The target was epoxyqueuosine reductase QueH from the Patescibacteria group.

Target sequence: MTKPKMLLHVCCGVCSAYVPEKLLPDYEVTVYFENSNLYPKNEFFKRLEAARVMAEKFNLPFITADYEPAKWYAEVRGLSHEPERGVRCVKCIAHRLDKTMSFAQNNDFSWTATTLSVSRRKNADQINALGFELAQKYKINFLGKDWKKENGEKISQNRAREAGIYRQNYCGCVYSLNTEKTTR
Starting binder sequence: NLKNLPPEQKIMYFIEEADREYRKKKGTLTEEEFEDIFEKHKKEAIELSGNEEDADDWFDSFYDYFRDEYLN

Co-folded model of the target and the binder:
């Protein structure tokens, strides 16, 4: 029996260090790096390379979406003053999931998932609600998970540390940089 | 306050300023005006961020978006 093909959106090396292991028993997984929200351009490449290393350790195909920060900007323009995890971040997540599902639909993936909910800073219910709504739009399947459960975040962090890959210290978008520097 | 922003946010500030200036001229913008506005804000971003490479890269990423949005 052939495992269904899953396109797994990954946001970073840390978030991709654990999740594929949980999916491989049931899915034929391809890693999809889509993060046009990232600033500066060098941060995009640092996270991309970390995710590529982790995909190689799992022997998974790795696909990089184009880096298109202006298209991300078009979705969040006028919201620069919104608080973290507010409406700007909802639109940011929706944009990234929308690109993932569009690619999946056009490339014969029947399932999608995201690693975004590995982070304690992310609301899994909110992410999954967006994922299910977009899945209806594209007539594709979305696997709604909270990857923090069963120590997922800690396992991800430990594996990233052991692999020696880049571990980011901010959300990644230009509007998040001051917030992290003001709270130690 | 622009002085207190990280260099990366200074670059984004000038992207947003360019976008605002283009919006004021939407429907009447000439190609020459488009290029002048783009280069003016890129020059300011380079000068105030102190990072020409990042400012060039970031502005180049927005060039086609601004053209499509404002020049038809």
């Amino acid at each position: 029996m052939t495992k269904p093909k899953m396109l797994l959106h990954v946001c970073c090396g840390v978030c991709s260090a654990y999740v594929p292991e949980k999916l491989l028993p049931d899915y034929e997984v391809t890693v999809y790096f889509e993060n046009s929200n990232l600033y500066p351009k060098n941060e995009f490449f640092k996270r991309l390379e970390a995710a590529r290393v982790m995909a190689e350790k799992f022997n998974l195909p790795f696909i990089t979406a184009d880096y298109e920060p202006a298209k991300w900007y078009a979705e969040v323009r006028g919201l620069s003053h919104e608080p973290e995890r507010g409406v700007r971040c909802v639109k940011c997540i929706a944009h990234r999931l929308d690109k993932t599902m569009s690619f999946a639909q056009n490339n014969d993936f029947s399932w999608t998932a995201t690693t975004l909910s590995v982070s304690r800073r992310k609301n899994a219910d909110q992410i999954n609600a967006l994922g299910f709504e977009l899945a209806q739009k594209y007539k594709i399947n979305f696997l709604g998970k909270d990857w923090k459960k069963e120590n997922g975040e800690k396992i991800s962090q430990n594996r990233a540390r052991e692999a020696g890959i880049y571990r980011q210290n901010y959300c990644g978008c230009v509007y998040s940089l001051n917030t992290e520097k003001t709270t130690r | 306050n622009l002085k207190n922003l990280p260099p990366e946010q200074k670059i984004m500030y000038f992207i947003e300023e360019a976008d605002r200036e283009y919006r004021k001229k939407k429907g009447t913008l000439t190609e020459e005006e488009f290029e002048d506005i783009f280069e003016k804000h890129k020059k300011e971003a380079i000068e105030l961020s102190g990072n020409e490479e990042d400012a060039d890269d970031w502005f180049d990423s927005f060039y086609d978006y601004f053209r499509d949005e404002y020049l038809n």

Every structure here was predicted, and the verdicts on binding were computed from those predicted interfaces, not measured.

The first candidate carried glutamate in place of Phe62. The modelled interface deteriorated badly, and the starting design remained the current lead. Phe62, on the binder's third helix, had rested against target Ala70 and Tyr73. With glutamate there, the model no longer gave a trustworthy placement of the binder, so no new contacts can be read. A likely reason is that a charged side chain is a poor substitute for an aromatic one against an alanine and a tyrosine ring.

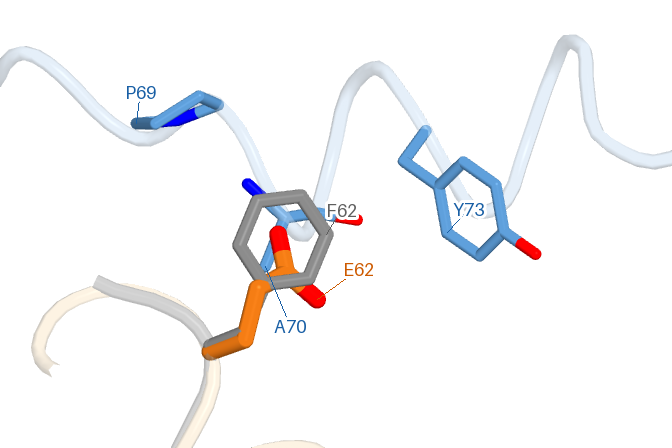
Glutamate in place of Phe62, laid onto the earlier design's pose, with the old side chain in gray, the new one in orange, and target Pro69, Ala70 and Tyr73 in blue. Throughout, dashed lines are the polar contacts of just the one model drawn; the text follows the consensus of the predictions, so the two can differ.

The next candidate placed leucine at Asp54, also on the third helix. This substitution was predicted to improve binding, and it became the current lead. Asp54 had only grazed target Pro40; Leu54 made similarly light contact with target Tyr39 and Pro40. An uncharged, greasy side chain probably suits that pair better than an acid, but contacts this faint explain the gain only in part.

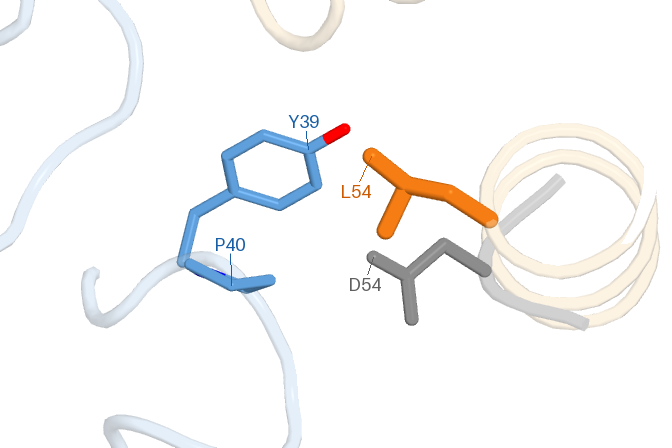
Leucine in place of Asp54, near target Tyr39 and Pro40.

Leucine in place of Met12, on the first helix, came next. The modelled interface deteriorated, and the lead was kept. Met12 had touched target Tyr73, Val174 and Tyr175, whereas Leu12 kept the last two and lost Tyr73. Elsewhere, binder Glu16 lost its packing against target Tyr175, Asp57 its salt bridge with target Lys41, and Trp58 its contact with target Pro69, while Leu54 settled against target Tyr39. Leucine is as nonpolar as methionine, so the difference may lie in shape and reach.

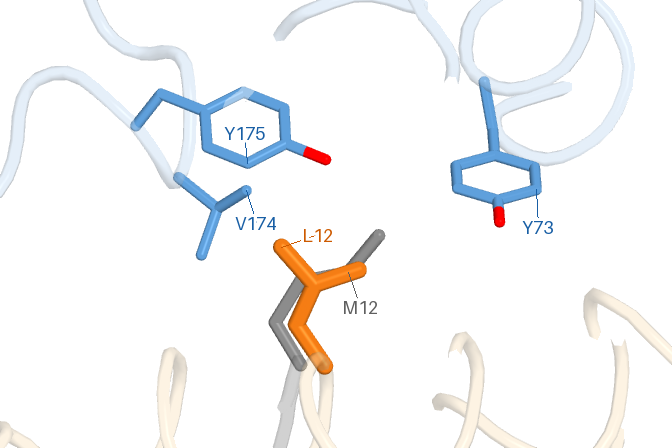
Leucine in place of Met12, with target Tyr73, Val174 and Tyr175.

Another candidate combined four substitutions: leucine in place of Glu8, alanine in place of Glu16, glutamate in place of Asp19, and alanine in place of Phe62. Binding was predicted to diminish greatly, and the lead stood. In the lead, Glu8 lay against target Tyr39 and Leu177; Glu16 hydrogen-bonded to target Tyr175 and also touched Tyr73; Asp19 hydrogen-bonded to target Tyr73 and formed a salt bridge with target Arg77; Phe62 covered target Ala70 and Tyr73. The variant's placement was too uncertain to show what replaced these contacts. Both alanines removed side-chain bulk, which may have contributed, but the four effects cannot be separated.

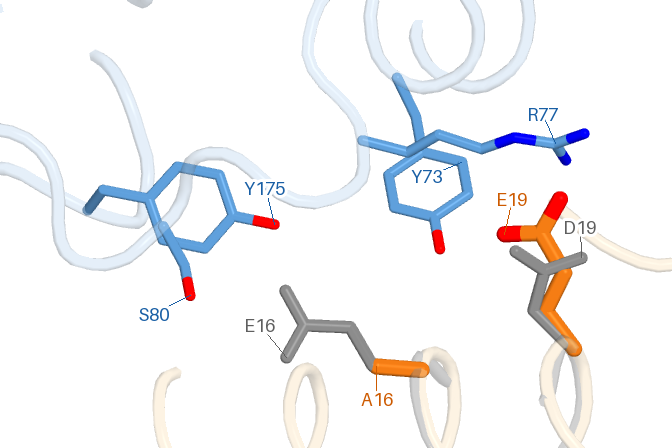
Glutamate in place of Asp19 and alanine in place of Glu16, laid onto the earlier design's pose, with target Tyr73, Arg77, Ser80 and Tyr175.

Two substitutions followed together: threonine in place of Gln9 and phenylalanine in place of Ser61. The modelled interface improved, and this pair entered the lead. On the first helix, Gln9 had hydrogen-bonded to the backbone of target Val174; Thr9 instead touched target Val174 and Leu177 and hydrogen-bonded to target Asn178. On the third helix, Ser61 had made only slight contact with target Pro69 and Ala70, while Phe61 lay against target Lys41, Tyr67 and Pro69. The larger aromatic surface is a plausible source of the gain, though the pair was not tested separately here. Binder Glu8 lost target Leu177, and Tyr65 lost a hydrogen bond to target Arg77.

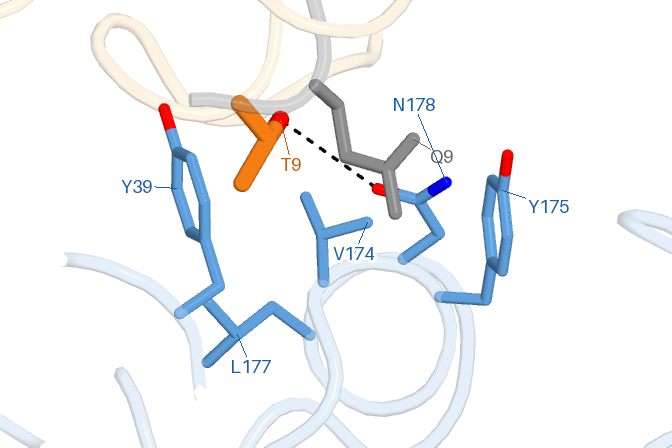
Threonine in place of Gln9, with target Tyr39, Val174, Tyr175, Leu177 and Asn178.

The following candidate had glycine in place of Pro6, arginine in place of Glu16, valine in place of Asp19, and glutamine in place of Tyr65. It was predicted to bind far less well, leaving the lead unchanged. Pro6, in the loop before the first helix, had lightly touched target Leu177 and Asn178. Glu16 bonded to target Tyr175, Asp19 paired with target Arg77 and bonded to target Tyr73, and Tyr65 lay over target Ala70, Tyr73 and Ala74. No reliable new pose emerged. Valine cannot form the salt bridge that Asp19 made, a probable cost, but the share of each substitution is unknown.

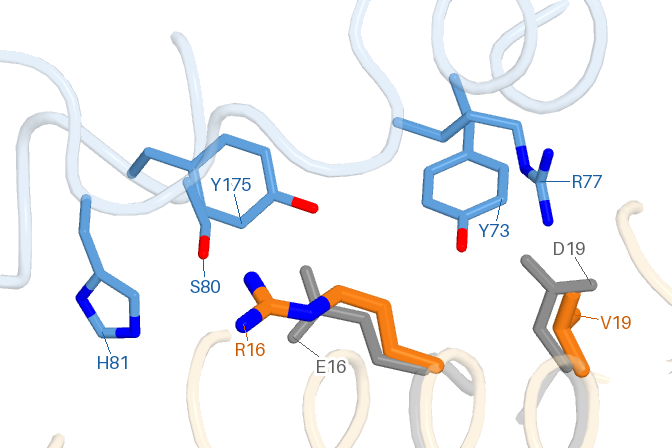
Arginine in place of Glu16 and valine in place of Asp19, laid onto the earlier design's pose, with target Tyr73, Arg77, Ser80, His81 and Tyr175.

Then came lysine in place of Arg23, on the first helix. The modelled interface improved by a large margin, and the candidate became the lead. Arg23 had sat against target Arg77, placing two positive charges together. Lys23 made no steady contact with the target, and binder Glu69 gained a salt bridge with target Arg77. Lysine is positive too, so the benefit probably came from easing the crowding of like charges, not from removing the charge.

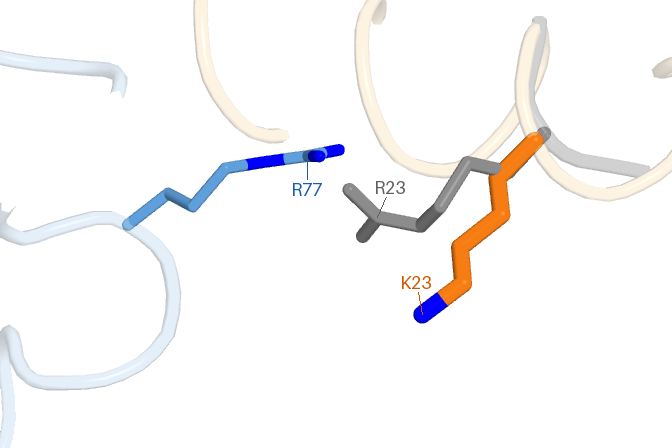
Lysine in place of Arg23, near target Arg77.

Glutamine was next put back in place of Thr9, with everything else in the lead retained. Binding was predicted to diminish greatly, and Thr9 stayed. Thr9 had touched target Val174 and Leu177 and hydrogen-bonded to target Asn178; Gln9 kept only Leu177. Binder Leu5 also lost target Asn178, although Glu8 gained packing against target Tyr39. In this setting the smaller threonine apparently fitted better, and its lost hydrogen bond is a likely part of the cost.

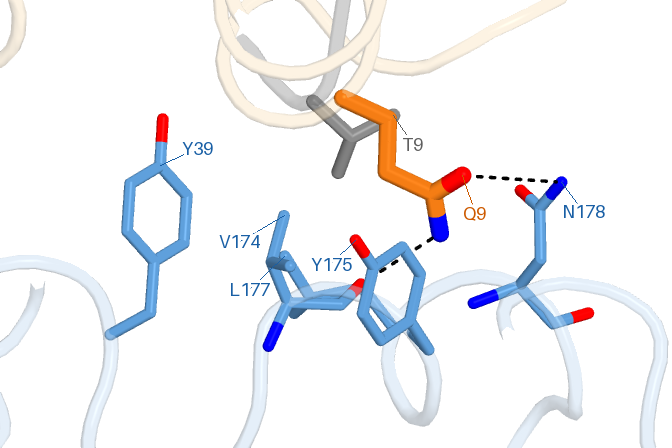
Glutamine in place of Thr9, with target Tyr39, Val174, Tyr175, Leu177 and Asn178.

A fourfold candidate held phenylalanine in place of Met12, glutamine in place of Glu16, phenylalanine in place of Trp58, and tyrosine in place of Phe62. The modelled interface deteriorated severely, and the lead was retained. Met12 had covered target Tyr73, Val174 and Tyr175; Glu16 had bonded to target Tyr175; Trp58, on the third helix, had lain against target Tyr39 and Pro69; and Phe62 had lain against target Ala70 and Tyr73. The binder's new placement could not be trusted. Each replacement was fairly conservative, yet together they altered four contact points, and the contacts do not show which mattered most.

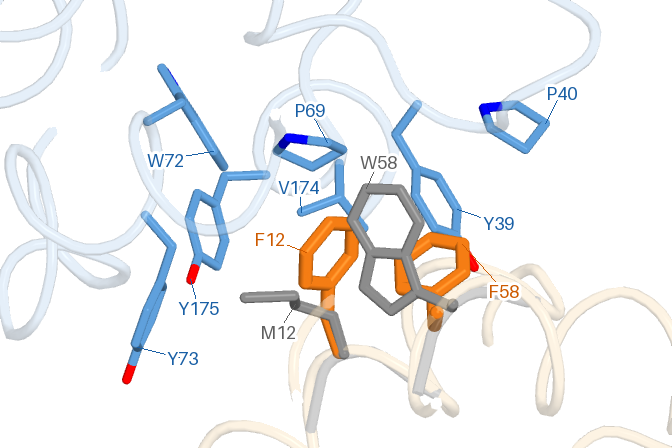
Phenylalanine in place of Met12 and of Trp58, laid onto the earlier design's pose, with target Tyr39, Pro40, Pro69, Trp72, Tyr73, Val174 and Tyr175.

Arginine in place of Glu8 was paired with isoleucine in place of Phe62. This candidate was predicted to bind much more weakly, so the lead held. Glu8's backbone had hydrogen-bonded to target Tyr39; Arg8 touched Tyr39 and its side chain bonded to the backbone of target Ser176. Ile62 still covered target Ala70 and Tyr73. Thr9, however, exchanged its hydrogen bond with target Asn178 and its packing on Val174 for a bond to the Val174 backbone, and Leu5 moved from target Asn178 to Leu177. Binder Ile15 also gained contact with target Tyr73. Losing the aromatic ring at 62 may have hurt, but the two substitutions remain entangled.

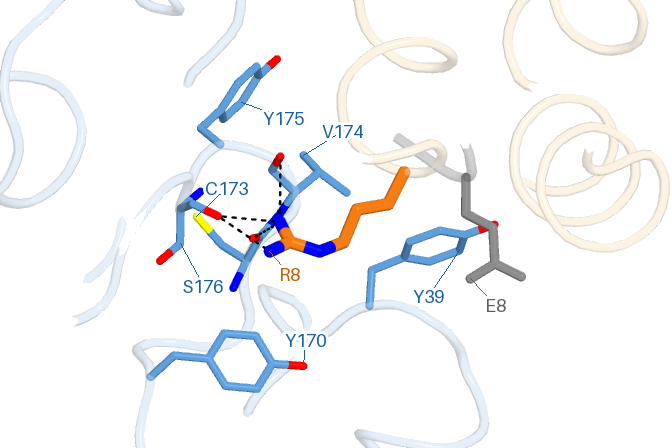
Arginine in place of Glu8, with target Tyr39, Tyr170, Cys173, Val174, Tyr175 and Ser176.

Four more substitutions arrived together: aspartate in place of Glu8, isoleucine in place of Phe61, phenylalanine in place of Tyr65, and isoleucine in place of Glu69. The modelled interface again deteriorated greatly, and the lead did not change. Asp8 kept the backbone bond to target Tyr39, and Phe65 kept target Ala70, Tyr73 and Ala74. Ile61 retained only target Pro69, losing Lys41 and Tyr67, while Ile69 gave up the salt bridge with target Arg77. Thr9 lost its bond to target Asn178 and Met12 its contact with Tyr175; Glu16 gained target Tyr73 and Trp58 gained Tyr67. The lost salt bridge is a reasonable suspect, since isoleucine has no charge, but it was not isolated.

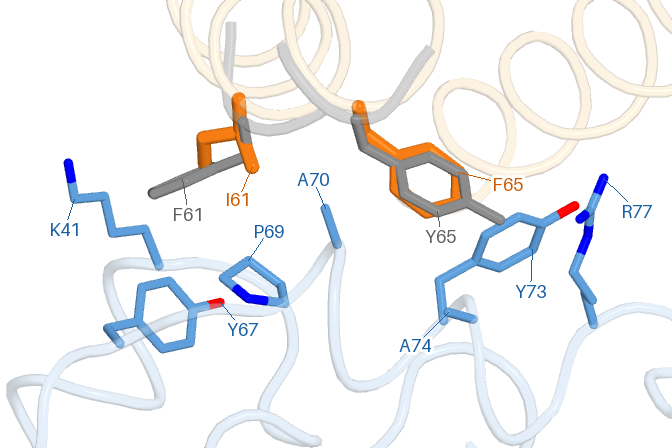
Phenylalanine in place of Tyr65 and isoleucine in place of Phe61, with target Lys41, Tyr67, Pro69, Ala70, Tyr73, Ala74 and Arg77.

Methionine in place of Trp58 was then tried alone. It was predicted to diminish binding greatly, and Trp58 was kept. The binder shifted on the target: Met58 touched target Tyr39 and Val174, where Trp58 had touched Tyr39 and Pro69. Glu16 gained contact with target Gly78, including a bond to its backbone, and Glu8 gained target Leu177. In exchange, Glu8's backbone bond to target Tyr39 disappeared, as did contacts from Leu5 to target Asn178 and from Thr9 to Val174. The smaller side chain may have allowed the shift, with the rest of the lead poorly matched to it.

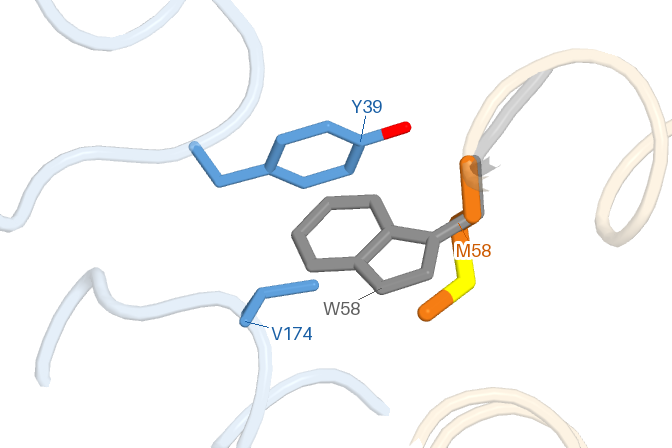
Methionine in place of Trp58, with the old binder laid onto the new pose, near target Tyr39 and Val174.

Serine in place of Pro6 followed. The modelled interface deteriorated badly, and the proline stayed. Pro6 had rested on target Asn178, but Ser6 had no lasting contact with the target. Nearby, Leu5 lost target Asn178 and Thr9 lost target Val174 and Leu177, while Glu8 gained packing on Tyr39. Serine is smaller and more flexible in its backbone than proline, which may have loosened this end of the binder.

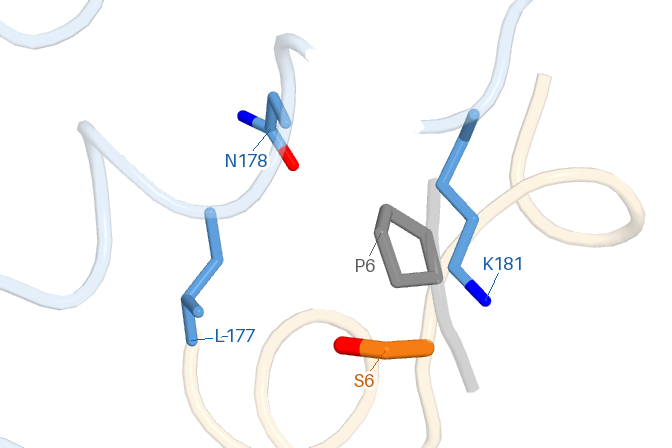
Serine in place of Pro6, with target Leu177, Asn178 and Lys181.

The next candidate joined glycine in place of Glu8, glutamine in place of Thr9, methionine in place of Trp58, and isoleucine in place of Tyr65. Its modelled interface improved, and all four substitutions were carried into the lead. The binder shifted again. Gly8 formed a backbone-to-backbone bond with target Leu177. Gln9 bonded through its side chain to the backbones of target Ser80 and Glu82, touched Ser80, and made a backbone-to-backbone bond with Tyr175. Met58 touched target Tyr39 and Val174, with a backbone bond to Tyr39. Glu16 reached target Gly78 and its backbone, and Pro7 met Asn178. There were losses: Ile65 kept only target Ala70, Phe61 lost Lys41 and Tyr67, and Leu5 lost Asn178. Glutamine's longer polar side chain plausibly suited the exposed backbone groups in the new pose. Glutamine at 9 and methionine at 58 had each been predicted to weaken the earlier lead alone, so the benefit depended on the combination.

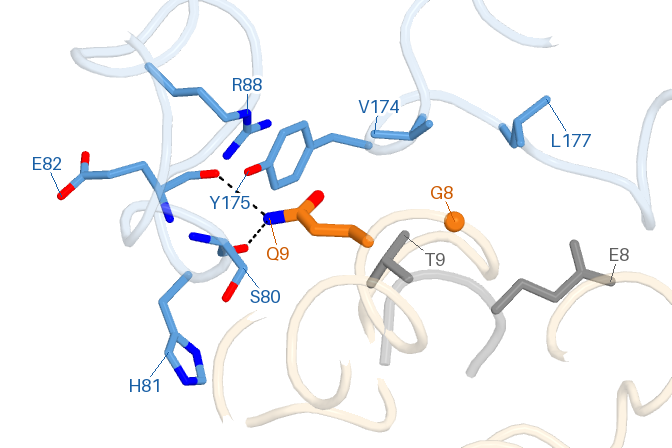
Glutamine in place of Thr9 and glycine in place of Glu8, with the old binder laid onto the new pose, near target Ser80, His81, Glu82, Arg88, Val174, Tyr175 and Leu177.

Alanine in place of Arg20, on the first helix, was tested next. Predicted binding was essentially unchanged, and the lead kept its arginine. Arg20 had only brushed target Gly78, and Ala20 had no steady contact. Met58 lost its packing against target Val174. So slight a contact probably had little to contribute.

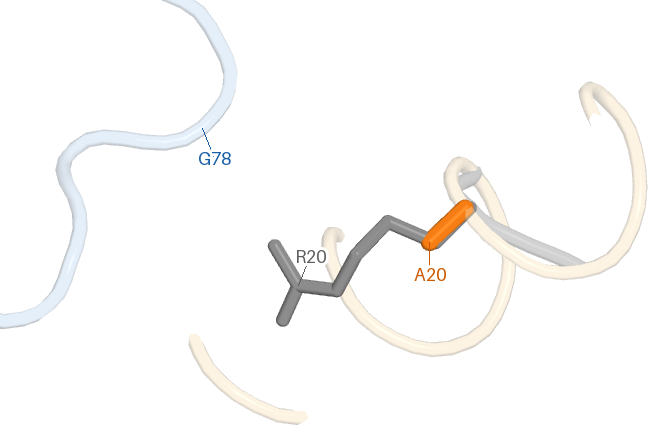
Alanine in place of Arg20, near target Gly78.

A further candidate brought asparagine in place of Gln9, isoleucine in place of Glu16, tryptophan in place of Asp19, and tyrosine in place of Leu54. Binding was predicted to drop sharply, and the lead survived. Gln9 had held the backbones of target Ser80 and Glu82. Glu16 had bonded to target Ser80 and Tyr175 and to the backbones of Gly78, Leu79 and Ser80. Asp19 had bonded to target Tyr73 and paired with Arg77, and Leu54 had lain against Thr179. No dependable pose replaced this network. Isoleucine and tryptophan carry no negative charge, a probable loss at 16 and 19, but the four substitutions were never separated.

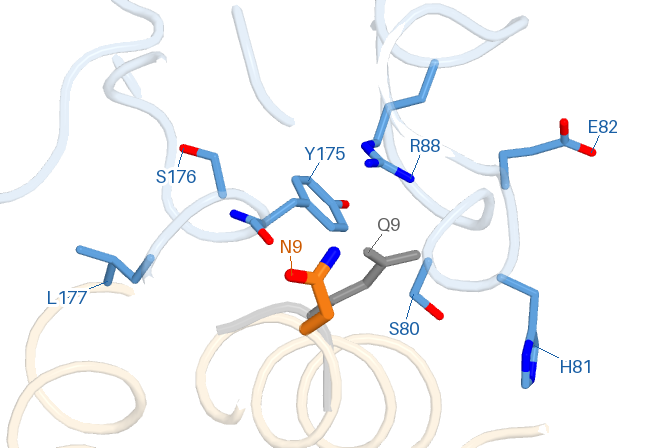
Asparagine in place of Gln9, laid onto the earlier design's pose, with target Ser80, His81, Glu82, Arg88, Tyr175, Ser176 and Leu177.

The best design overall was therefore the lead formed by the glycine 8, glutamine 9, methionine 58 and isoleucine 65 combination, which also carried Lys23, Leu54 and Phe61. Its predicted interface was far better than that of the starting design.

Final binder sequence: NLKNLPPGQKIMYFIEEADREYKKKKGTLTEEEFEDIFEKHKKEAIELSGNEELADDMFDFFYDIFRDEYLN

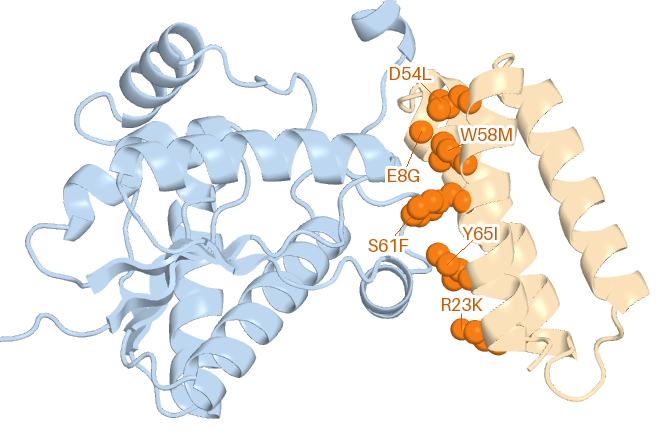
The whole final complex, with the target in pale blue, the binder in pale orange, and the side chains that differ from the start as orange spheres.

The predictions favored a binder that set two helices against this target. On the first, Met12 covered target Tyr73, Val174 and Tyr175, and even leucine there was predicted to be worse. Acids at 16 and 19 served the polar side: Glu16 met target Gly78, Leu79, Ser80 and Tyr175, while Asp19 met Tyr73 and Arg77. Every candidate that changed them was predicted to be far worse, though always alongside other substitutions. Glu69 added a second acid facing target Arg77.

On the third helix, the predictions favored nonpolar side chains: Leu54, Met58, Phe61, Phe62 and Ile65, spread over target Tyr39, Pro69, Ala70, Tyr73, Val174 and Thr179. Phe62 has the clearest support, because glutamate alone was predicted to ruin the interface; its other replacements were tested only in combinations. At 9 and 58 the best choice depended on the pose: Thr9 suited Trp58, while Gln9 and Met58 worked together with Gly8 and Ile65.

The predictions advise against crowding target Arg77 with an arginine at 23, putting a charge at 62, or replacing Pro6 with serine. Position 20 appeared tolerant, at least of alanine.